Scientist: What surface does the binder cover? The target is a hemerythrin-like domain-containing protein from Bacteroidota: MQTQVSYLSDLKFNLETWRRELRFHYNEMDSFEEKLEEIAAREFSKSAMIPLEQFQNRINIERDAIAKLKHRCKQKIAILNKLKQNEELEPSYYDAQNTLMDDMRDYIKMHYAFKEEMMNYFLNWLD

The starting design is a 64-residue minibinder: SKERRKRLKKLYDEVTELLEEVKKISSDEINEETKEAILRILRILIPRLSRAISREELEEEEED

Predicted complex (target, then binder):
Amino acid sequence: MQTQVSYLSDLKFNLETWRRELRFHYNEMDSFEEKLEEIAAREFSKSAMIPLEQFQNRINIERDAIAKLKHRCKQKIAILNKLKQNEELEPSYYDAQNTLMDDMRDYIKMHYAFKEEMMNYFLNWLD
Amino acid sequence: SKERRKRLKKLYDEVTELLEEVKKISSDEINEETKEAILRILRILIPRLSRAISREELEEEEED
Repeated sequence: MQTQVSYLSDLKFNLETWRRELRFHYNEMDSFEEKLEEIAAREFSKSAMIPLEQFQNRINIERDAIAKLKHRCKQKIAILNKLKQNEELEPSYYDAQNTLMDDMRDYIKMHYAFKEEMMNYFLNWLD
Repeated sequence: SKERRKRLKKLYDEVTELLEEVKKISSDEINEETKEAILRILRILIPRLSRAISREELEEEEED
């Protein structure tokens, strides 16, 4: 019969996978800010500058969300790494895991919607 | 370093606050051409400061 060790390994793998995805998206924000800086530096109209400021604010919000999710994953991994043989996870760990999964799902939805809006904006102003 | 990140964050906050204050200056108080020049400079600075803060934060995470 599959043991607690195998299940805990699956939990850790999922958390580590989420950390890697979040780190990738965090680094992606640098590329978007480079493009915003390029637009800000060119000849501009108010129709370009108002969305530029809004996108910069949304990038900051995205980074804050990413940082919080990364820390939650790191903290849960640390609990798993310290767990002794035969020690069971508290039920609240599993409730927190389900909440984190829901928050990751919400983040992913927000992320792709945000990227679509920003890519359309770049198409309008960067050729 | 955490100290560099905190100084950059303070500067970022001051620049973003200044941007909002400049927007509030009426055309009676400042030449519109001057106002737009100031806004352009601040809009260039904000993403640069944001990236600098981001890079300091990544370095801190790698040290932890």

Colleague: A mostly helical face, rich in acidic and polar side chains, with a few hydrophobic ones among them. The binder's second helix lies along it, helped by the first. The structures and binding outcomes here are all computed, with nothing measured. Each mutant is compared with the reference, the best design so far.

Scientist: Is the binder's Tyr12Thr mutant predicted to bind less well than the starting design?

Colleague: Yes, much weaker binding is predicted. Tyr12, on the first helix, hydrogen-bonds to target Asn60. Threonine keeps a hydroxyl but probably cannot reach that far, and the mutant has no reliable predicted placement.

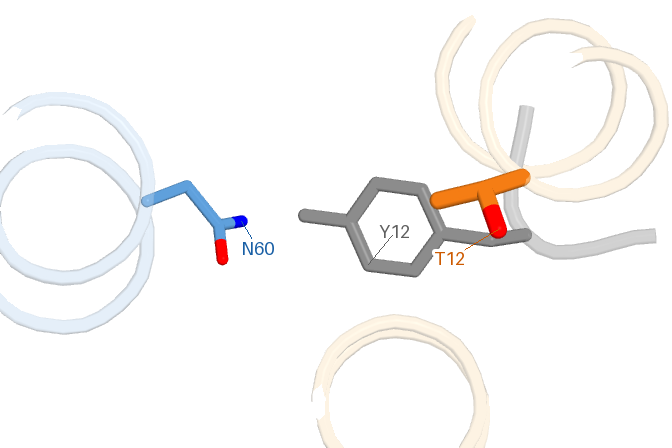
Tyr12Thr beside Asn60, with the old side chain gray, the new one orange and target residues blue. These views use one predicted model apiece and draw its polar contacts as dashes; the description keeps to bonds found in a majority of the models.

Scientist: What is the expected affinity change for Leu58Gln?

Colleague: None to speak of. Late in the second helix, glutamine rests against target Tyr26 as leucine does and adds a hydrogen bond to target Asn27, while binder Leu19 loses touch with target Glu53. The reference stays.

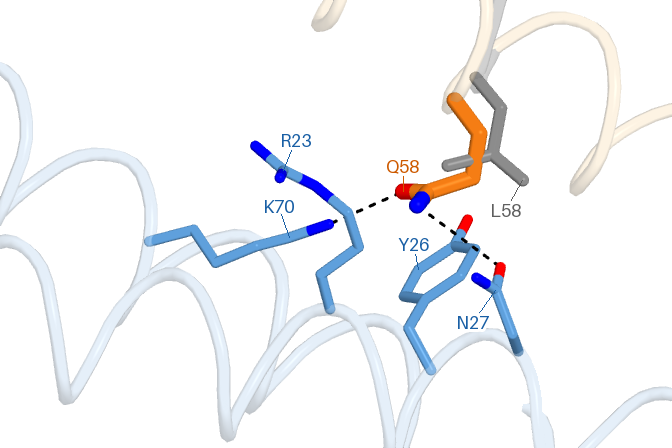
Leu58Gln with target Tyr26 and Asn27.

Scientist: Would Ser54Ala be expected to raise or lower binding?

Colleague: Raise it, most likely, so this becomes the reference. Both side chains sit against target Tyr26 and Arg63, so the contacts don't explain the gain. Alanine may steady the second helix, since it favors helices more than serine does.

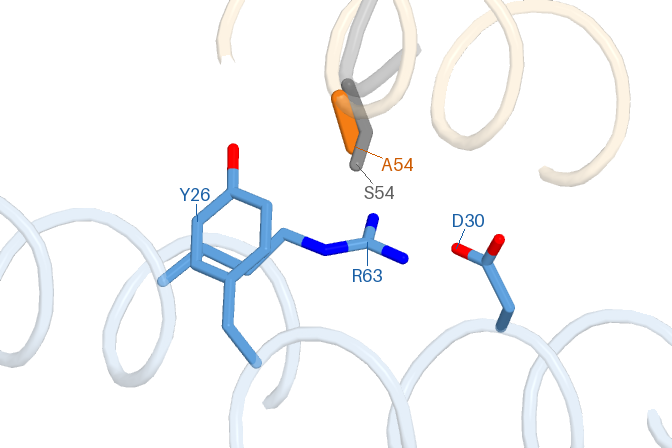
Ser54Ala with target Tyr26, Asp30 and Arg63.

Scientist: Does Arg40Gln bring stronger predicted binding?

Colleague: No, it matches the reference and is not kept. Arg40, on the second helix, leans on target Phe44 and hydrogen-bonds to the backbone of target Ala41. Glutamine does both and also bonds to the backbone of target Ala40, so the charge seems dispensable.

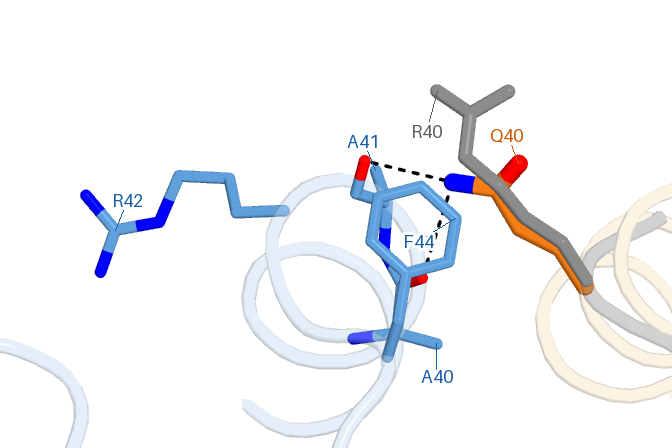
Arg40Gln with target Ala40, Ala41 and Phe44.

Scientist: Is weaker binding expected from Arg40Phe/Arg51Tyr?

Colleague: Yes, it is predicted to be far weaker, with no dependable model of the complex. Phenylalanine cannot make Arg40's hydrogen bond, and tyrosine cannot replace the salt bridges from Arg51, in the middle of the second helix, to target Glu34 and Glu37. Either loss could be responsible.

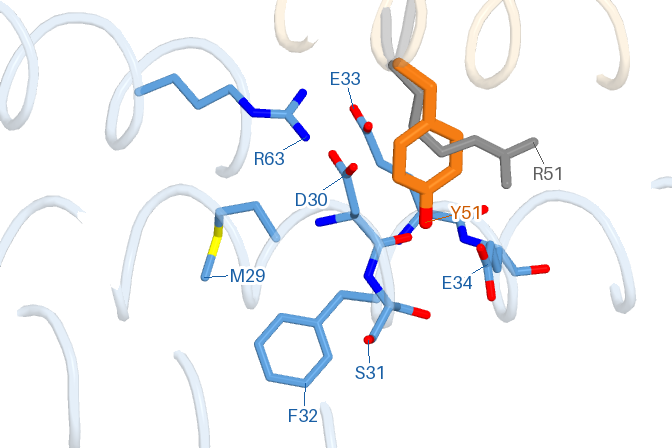
Arg51Tyr, laid onto the earlier design's pose, with target Asp30, Glu33 and Glu34.

Scientist: What affinity change is expected for Ser50Arg?

Colleague: A decrease, and its docking is uncertain. Ser50, on the second helix, hydrogen-bonds to target Glu33, Gln56, Asn60 and Arg63. Arginine is probably too bulky for that polar niche, and Arg63 may repel it.

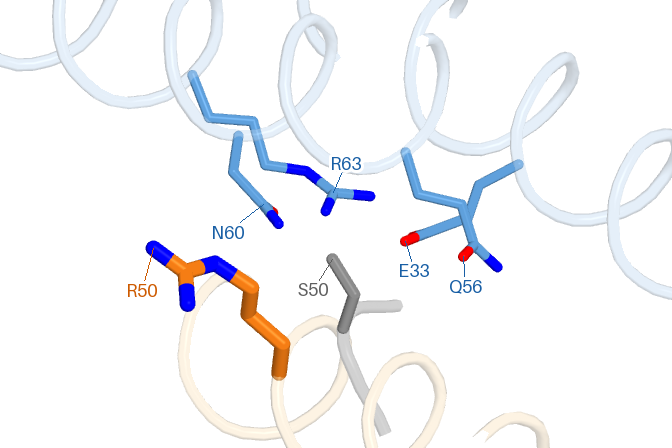
Ser50Arg with target Glu33, Gln56, Asn60 and Arg63.

Scientist: Should Arg43Leu/Glu62Ala raise or lower predicted binding?

Colleague: Lower it, most likely. On the second helix, leucine keeps Arg43's contact with target Met49 but forfeits its salt bridge to target Glu53. Position 62 has no lasting contact either way, and binder Glu32 gains a salt bridge to target Lys46. I suspect the lost arginine, though the pair doesn't isolate it.

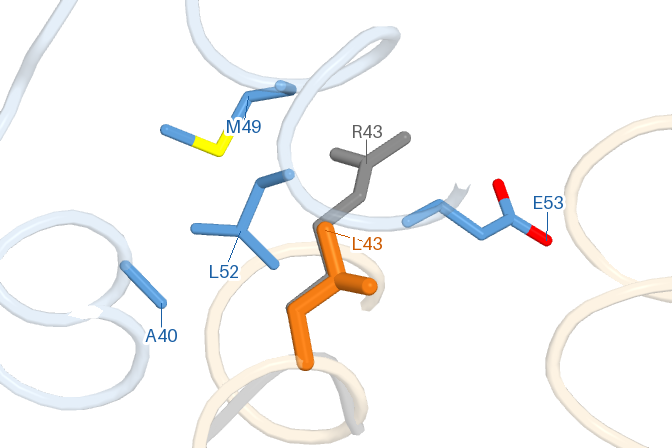
Arg43Leu with target Met49, Leu52 and Glu53.

Scientist: Does Glu62Asp strengthen the modelled binding?

Colleague: No, predicted binding matches the reference, which stays. Aspartate forms a salt bridge with target Arg23 that glutamate lacks. At the end of the helix, that pairing may be too exposed to count for much.

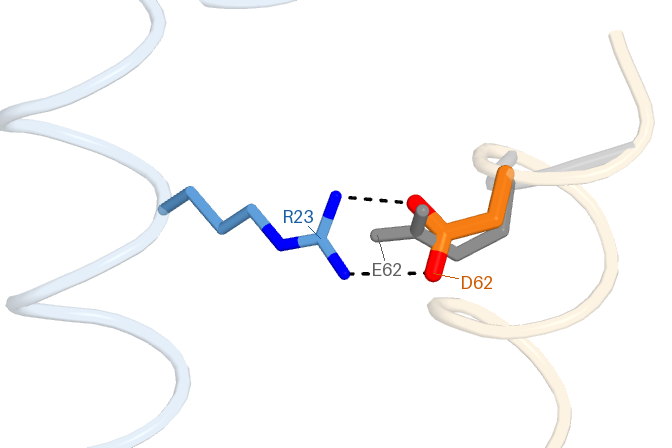
Glu62Asp with target Arg23.

Scientist: Would Glu61Ser be expected to bind less well?

Colleague: No, comparable binding is expected, and the reference is unchanged. Glu61 forms a salt bridge with target Lys70, whereas serine only grazes Lys70 and Lys74. Charge pairing at this end again seems optional.

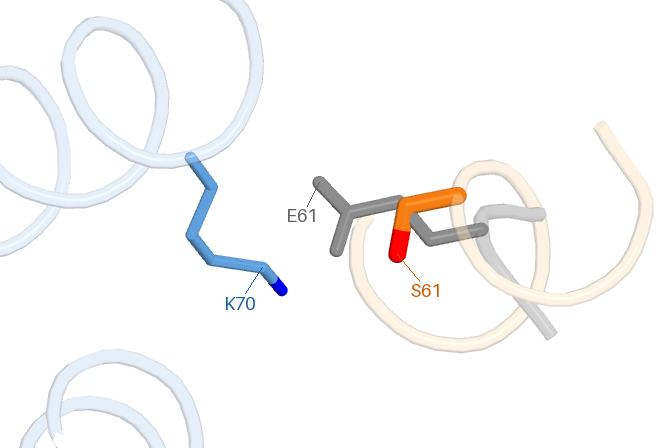
Glu61Ser with target Lys70.

Scientist: What is the expected affinity change for Glu20Ser?

Colleague: Essentially none, so it is not adopted. Glu20, on the first helix, lies near the like charge of target Glu53. Serine removes that pairing and makes no stable contact, which suggests that any repulsion is mild.

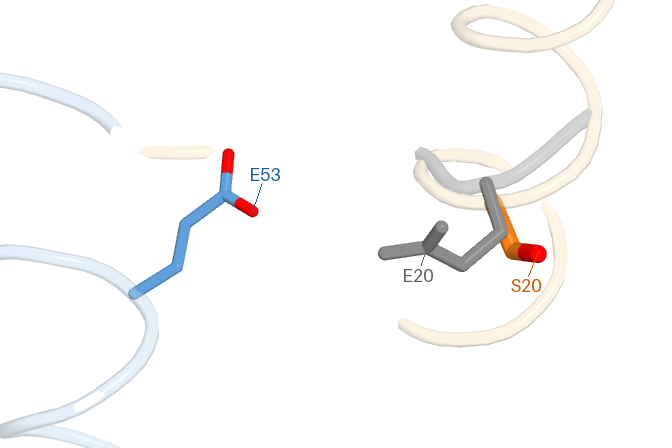
Glu20Ser with target Glu53.

Scientist: Would Arg43Val be expected to raise or lower binding?

Colleague: Lower it, most likely. Valine loses the salt bridge and only brushes target Ala40, Met49, Leu52 and Glu53. Elsewhere, binder Leu39 meets target Phe44, but binder Ile44 and Arg51 let go of target Glu37 and Glu34, respectively. This lone mutation shows that position 43 matters, plausibly for both reach and charge.

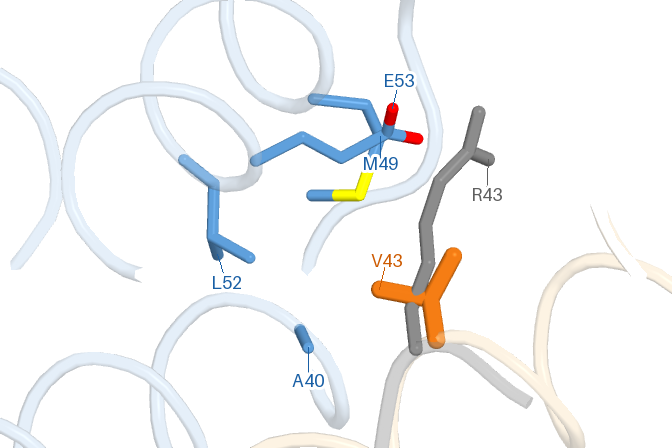
Arg43Val with target Ala40, Met49, Leu52 and Glu53.

Scientist: Does Glu36Gln give stronger predicted binding?

Colleague: No, it is level with the reference and is left behind. Glu36, early in the second helix, touches target Phe44, while glutamine has no persistent partner. That contact apparently contributes little.

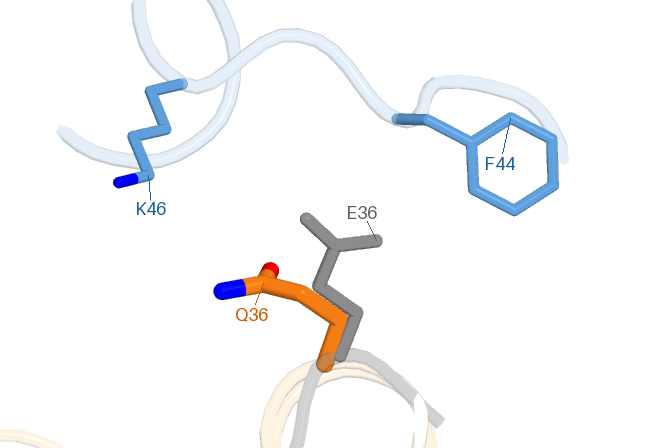
Glu36Gln with target Phe44 and Lys46.

Scientist: Is weaker binding predicted for Arg48Phe?

Colleague: Yes, it is expected to be much weaker, and no convincing binding mode emerges. Arg48, on the second helix, lies against target Glu37 and forms a salt bridge with it. An uncharged ring is presumably a poor partner for that carboxylate.

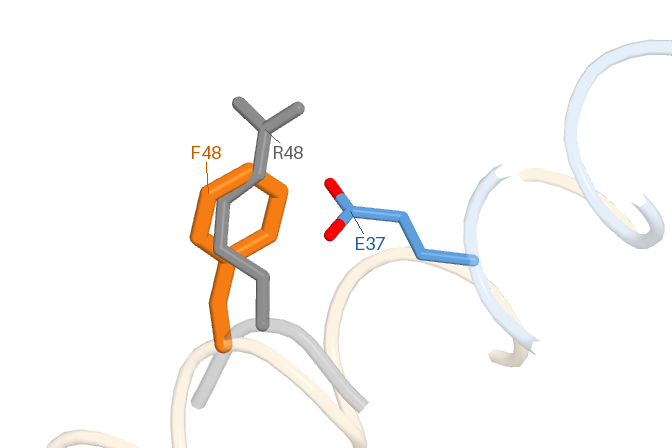
Arg48Phe with target Glu37.

Scientist: What affinity change is expected for Arg43Asn/Glu62Ala?

Colleague: A large decrease, with no trustworthy placement. The earlier leucine mutant also carries Ala62, so the steeper fall points to asparagine. Short, polar and neutral, it probably supplies neither the packing against target Met49 nor the charge for target Glu53.

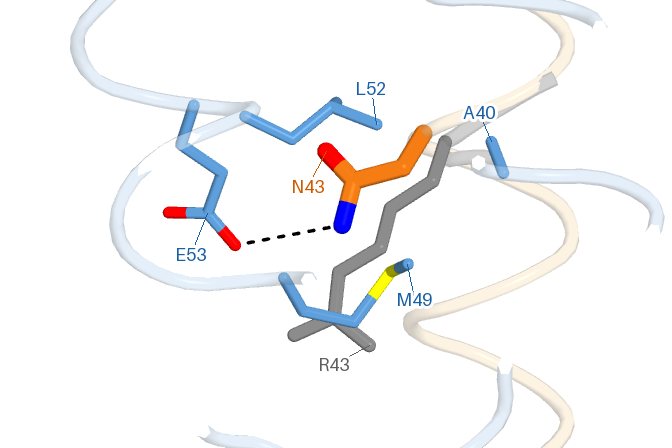
Arg43Asn with target Met49, Leu52 and Glu53.

Scientist: Should Tyr12Ala/Asp64Glu raise or lower predicted binding?

Colleague: Lower it sharply, leaving the pose unresolved. Alanine cannot hydrogen-bond to target Asn60, while Asp64, at the binder's tail, only skims target Lys74 to begin with. Given the threonine result, losing Tyr12 is the likelier cause, though the two mutations aren't separated.

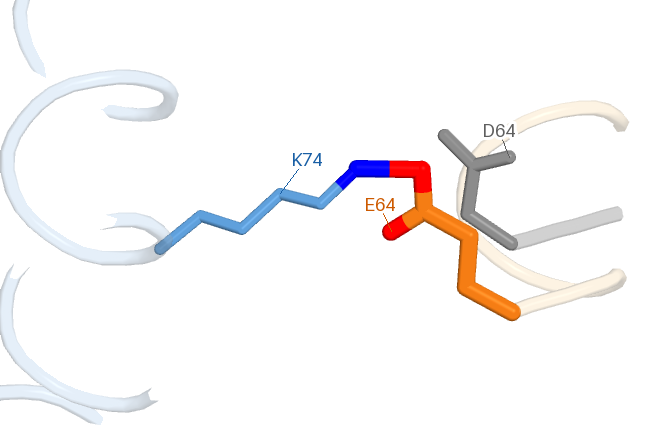
Asp64Glu with target Lys74.

Scientist: Does Pro47Ile/Leu58Gln bring about stronger computed binding?

Colleague: Yes, far stronger binding is predicted, and this becomes the reference, retaining Ala54. Pro47, within the second helix, contacts target Glu33 and Glu37. Isoleucine keeps those and extends to target Leu36 and Gln56, while Gln58 stays against target Tyr26. Binder Arg51 also trades its salt bridge with target Glu34 for one with Asp30.

Leu58Gln alone makes little difference in the starting design, so Ile47 is the probable driver, although it never appears alone. It may fill the space better while restoring the helical backbone hydrogen bond that proline cannot donate.

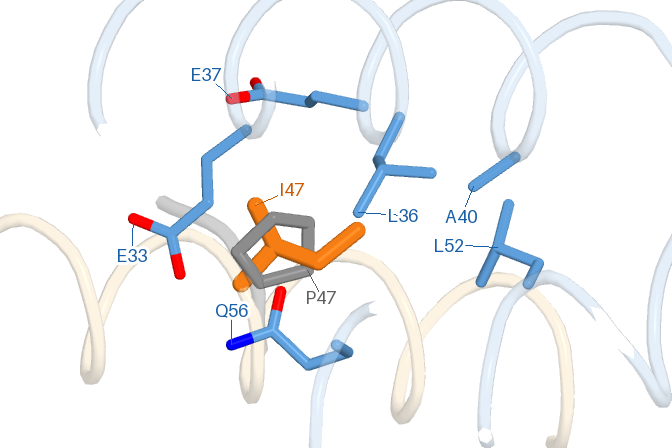
Pro47Ile with target Glu33, Leu36, Glu37 and Gln56.

Scientist: Is Glu20Asn expected to bind less well than this reference?

Colleague: No, similar binding is predicted, so Glu20 stays. Like serine, asparagine removes the negative charge near target Glu53 without finding a partner of its own.

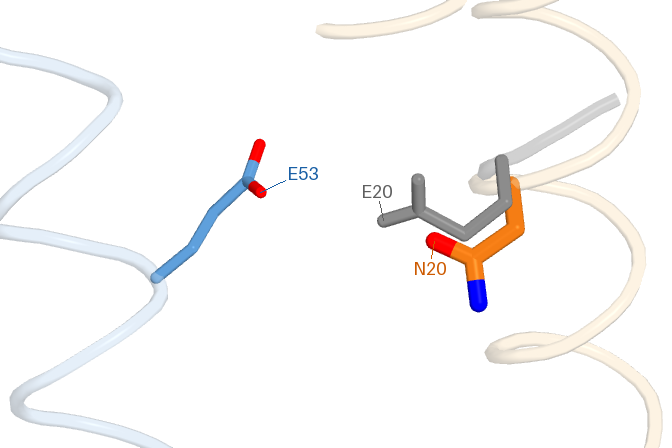
Glu20Asn with target Glu53.

Scientist: What is the expected affinity change for Leu19Met/Ile47Val?

Colleague: A decrease. On the first helix, methionine touches target Glu53 just as leucine does. Valine keeps target Glu33 and Glu37 but, like proline, misses Leu36 and Gln56, and binder Arg40 loses its hydrogen bond to target Ala41. The smaller side chain at 47 is the natural suspect, though Met19 may contribute.

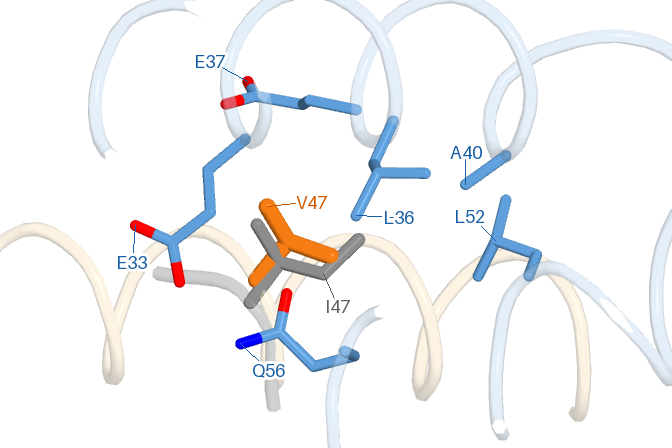
Ile47Val with target Glu33, Leu36, Glu37 and Gln56.

Scientist: Which design comes out best overall?

Colleague: Pro47Ile/Ser54Ala/Leu58Gln, which has a confidently modelled interface and far better predicted binding than the start: SKERRKRLKKLYDEVTELLEEVKKISSDEINEETKEAILRILRILIIRLSRAIAREEQEEEEED

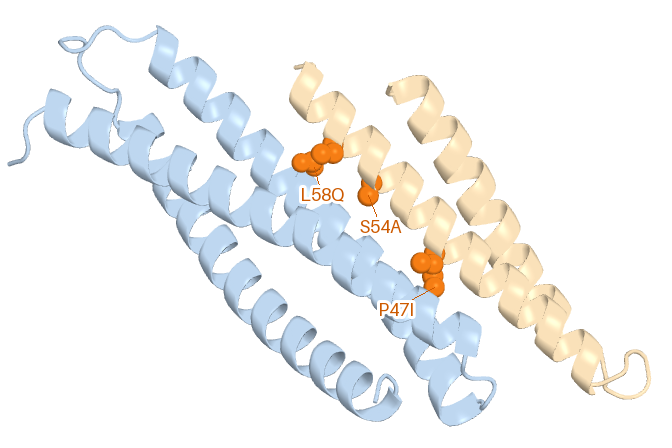
The final complex, with the target pale blue, the binder pale orange and the side chains that differ from the start as orange spheres.

Scientist: So what does this target want from a binder?

Colleague: The predictions favor a helix that brings positive charge to the target's acidic face: Arg43 for target Glu53, Arg48 for Glu37 and probably Arg51 for Asp30 and Glu37. They also favor isoleucine at 47 reaching target Leu36, a small hydrogen-bonding serine at 50, alanine at 54 against target Tyr26, and Tyr12 reaching target Asn60.

Binder position 40 accepts arginine or glutamine, both able to bond to the target's backbone, and positions 20, 36, 58, 61 and 62 tolerate the substitutions tried singly. The predictions argue against shortening Tyr12, crowding position 50, replacing Arg43 or Arg48 with neutral side chains and, less certainly, putting proline or valine at 47.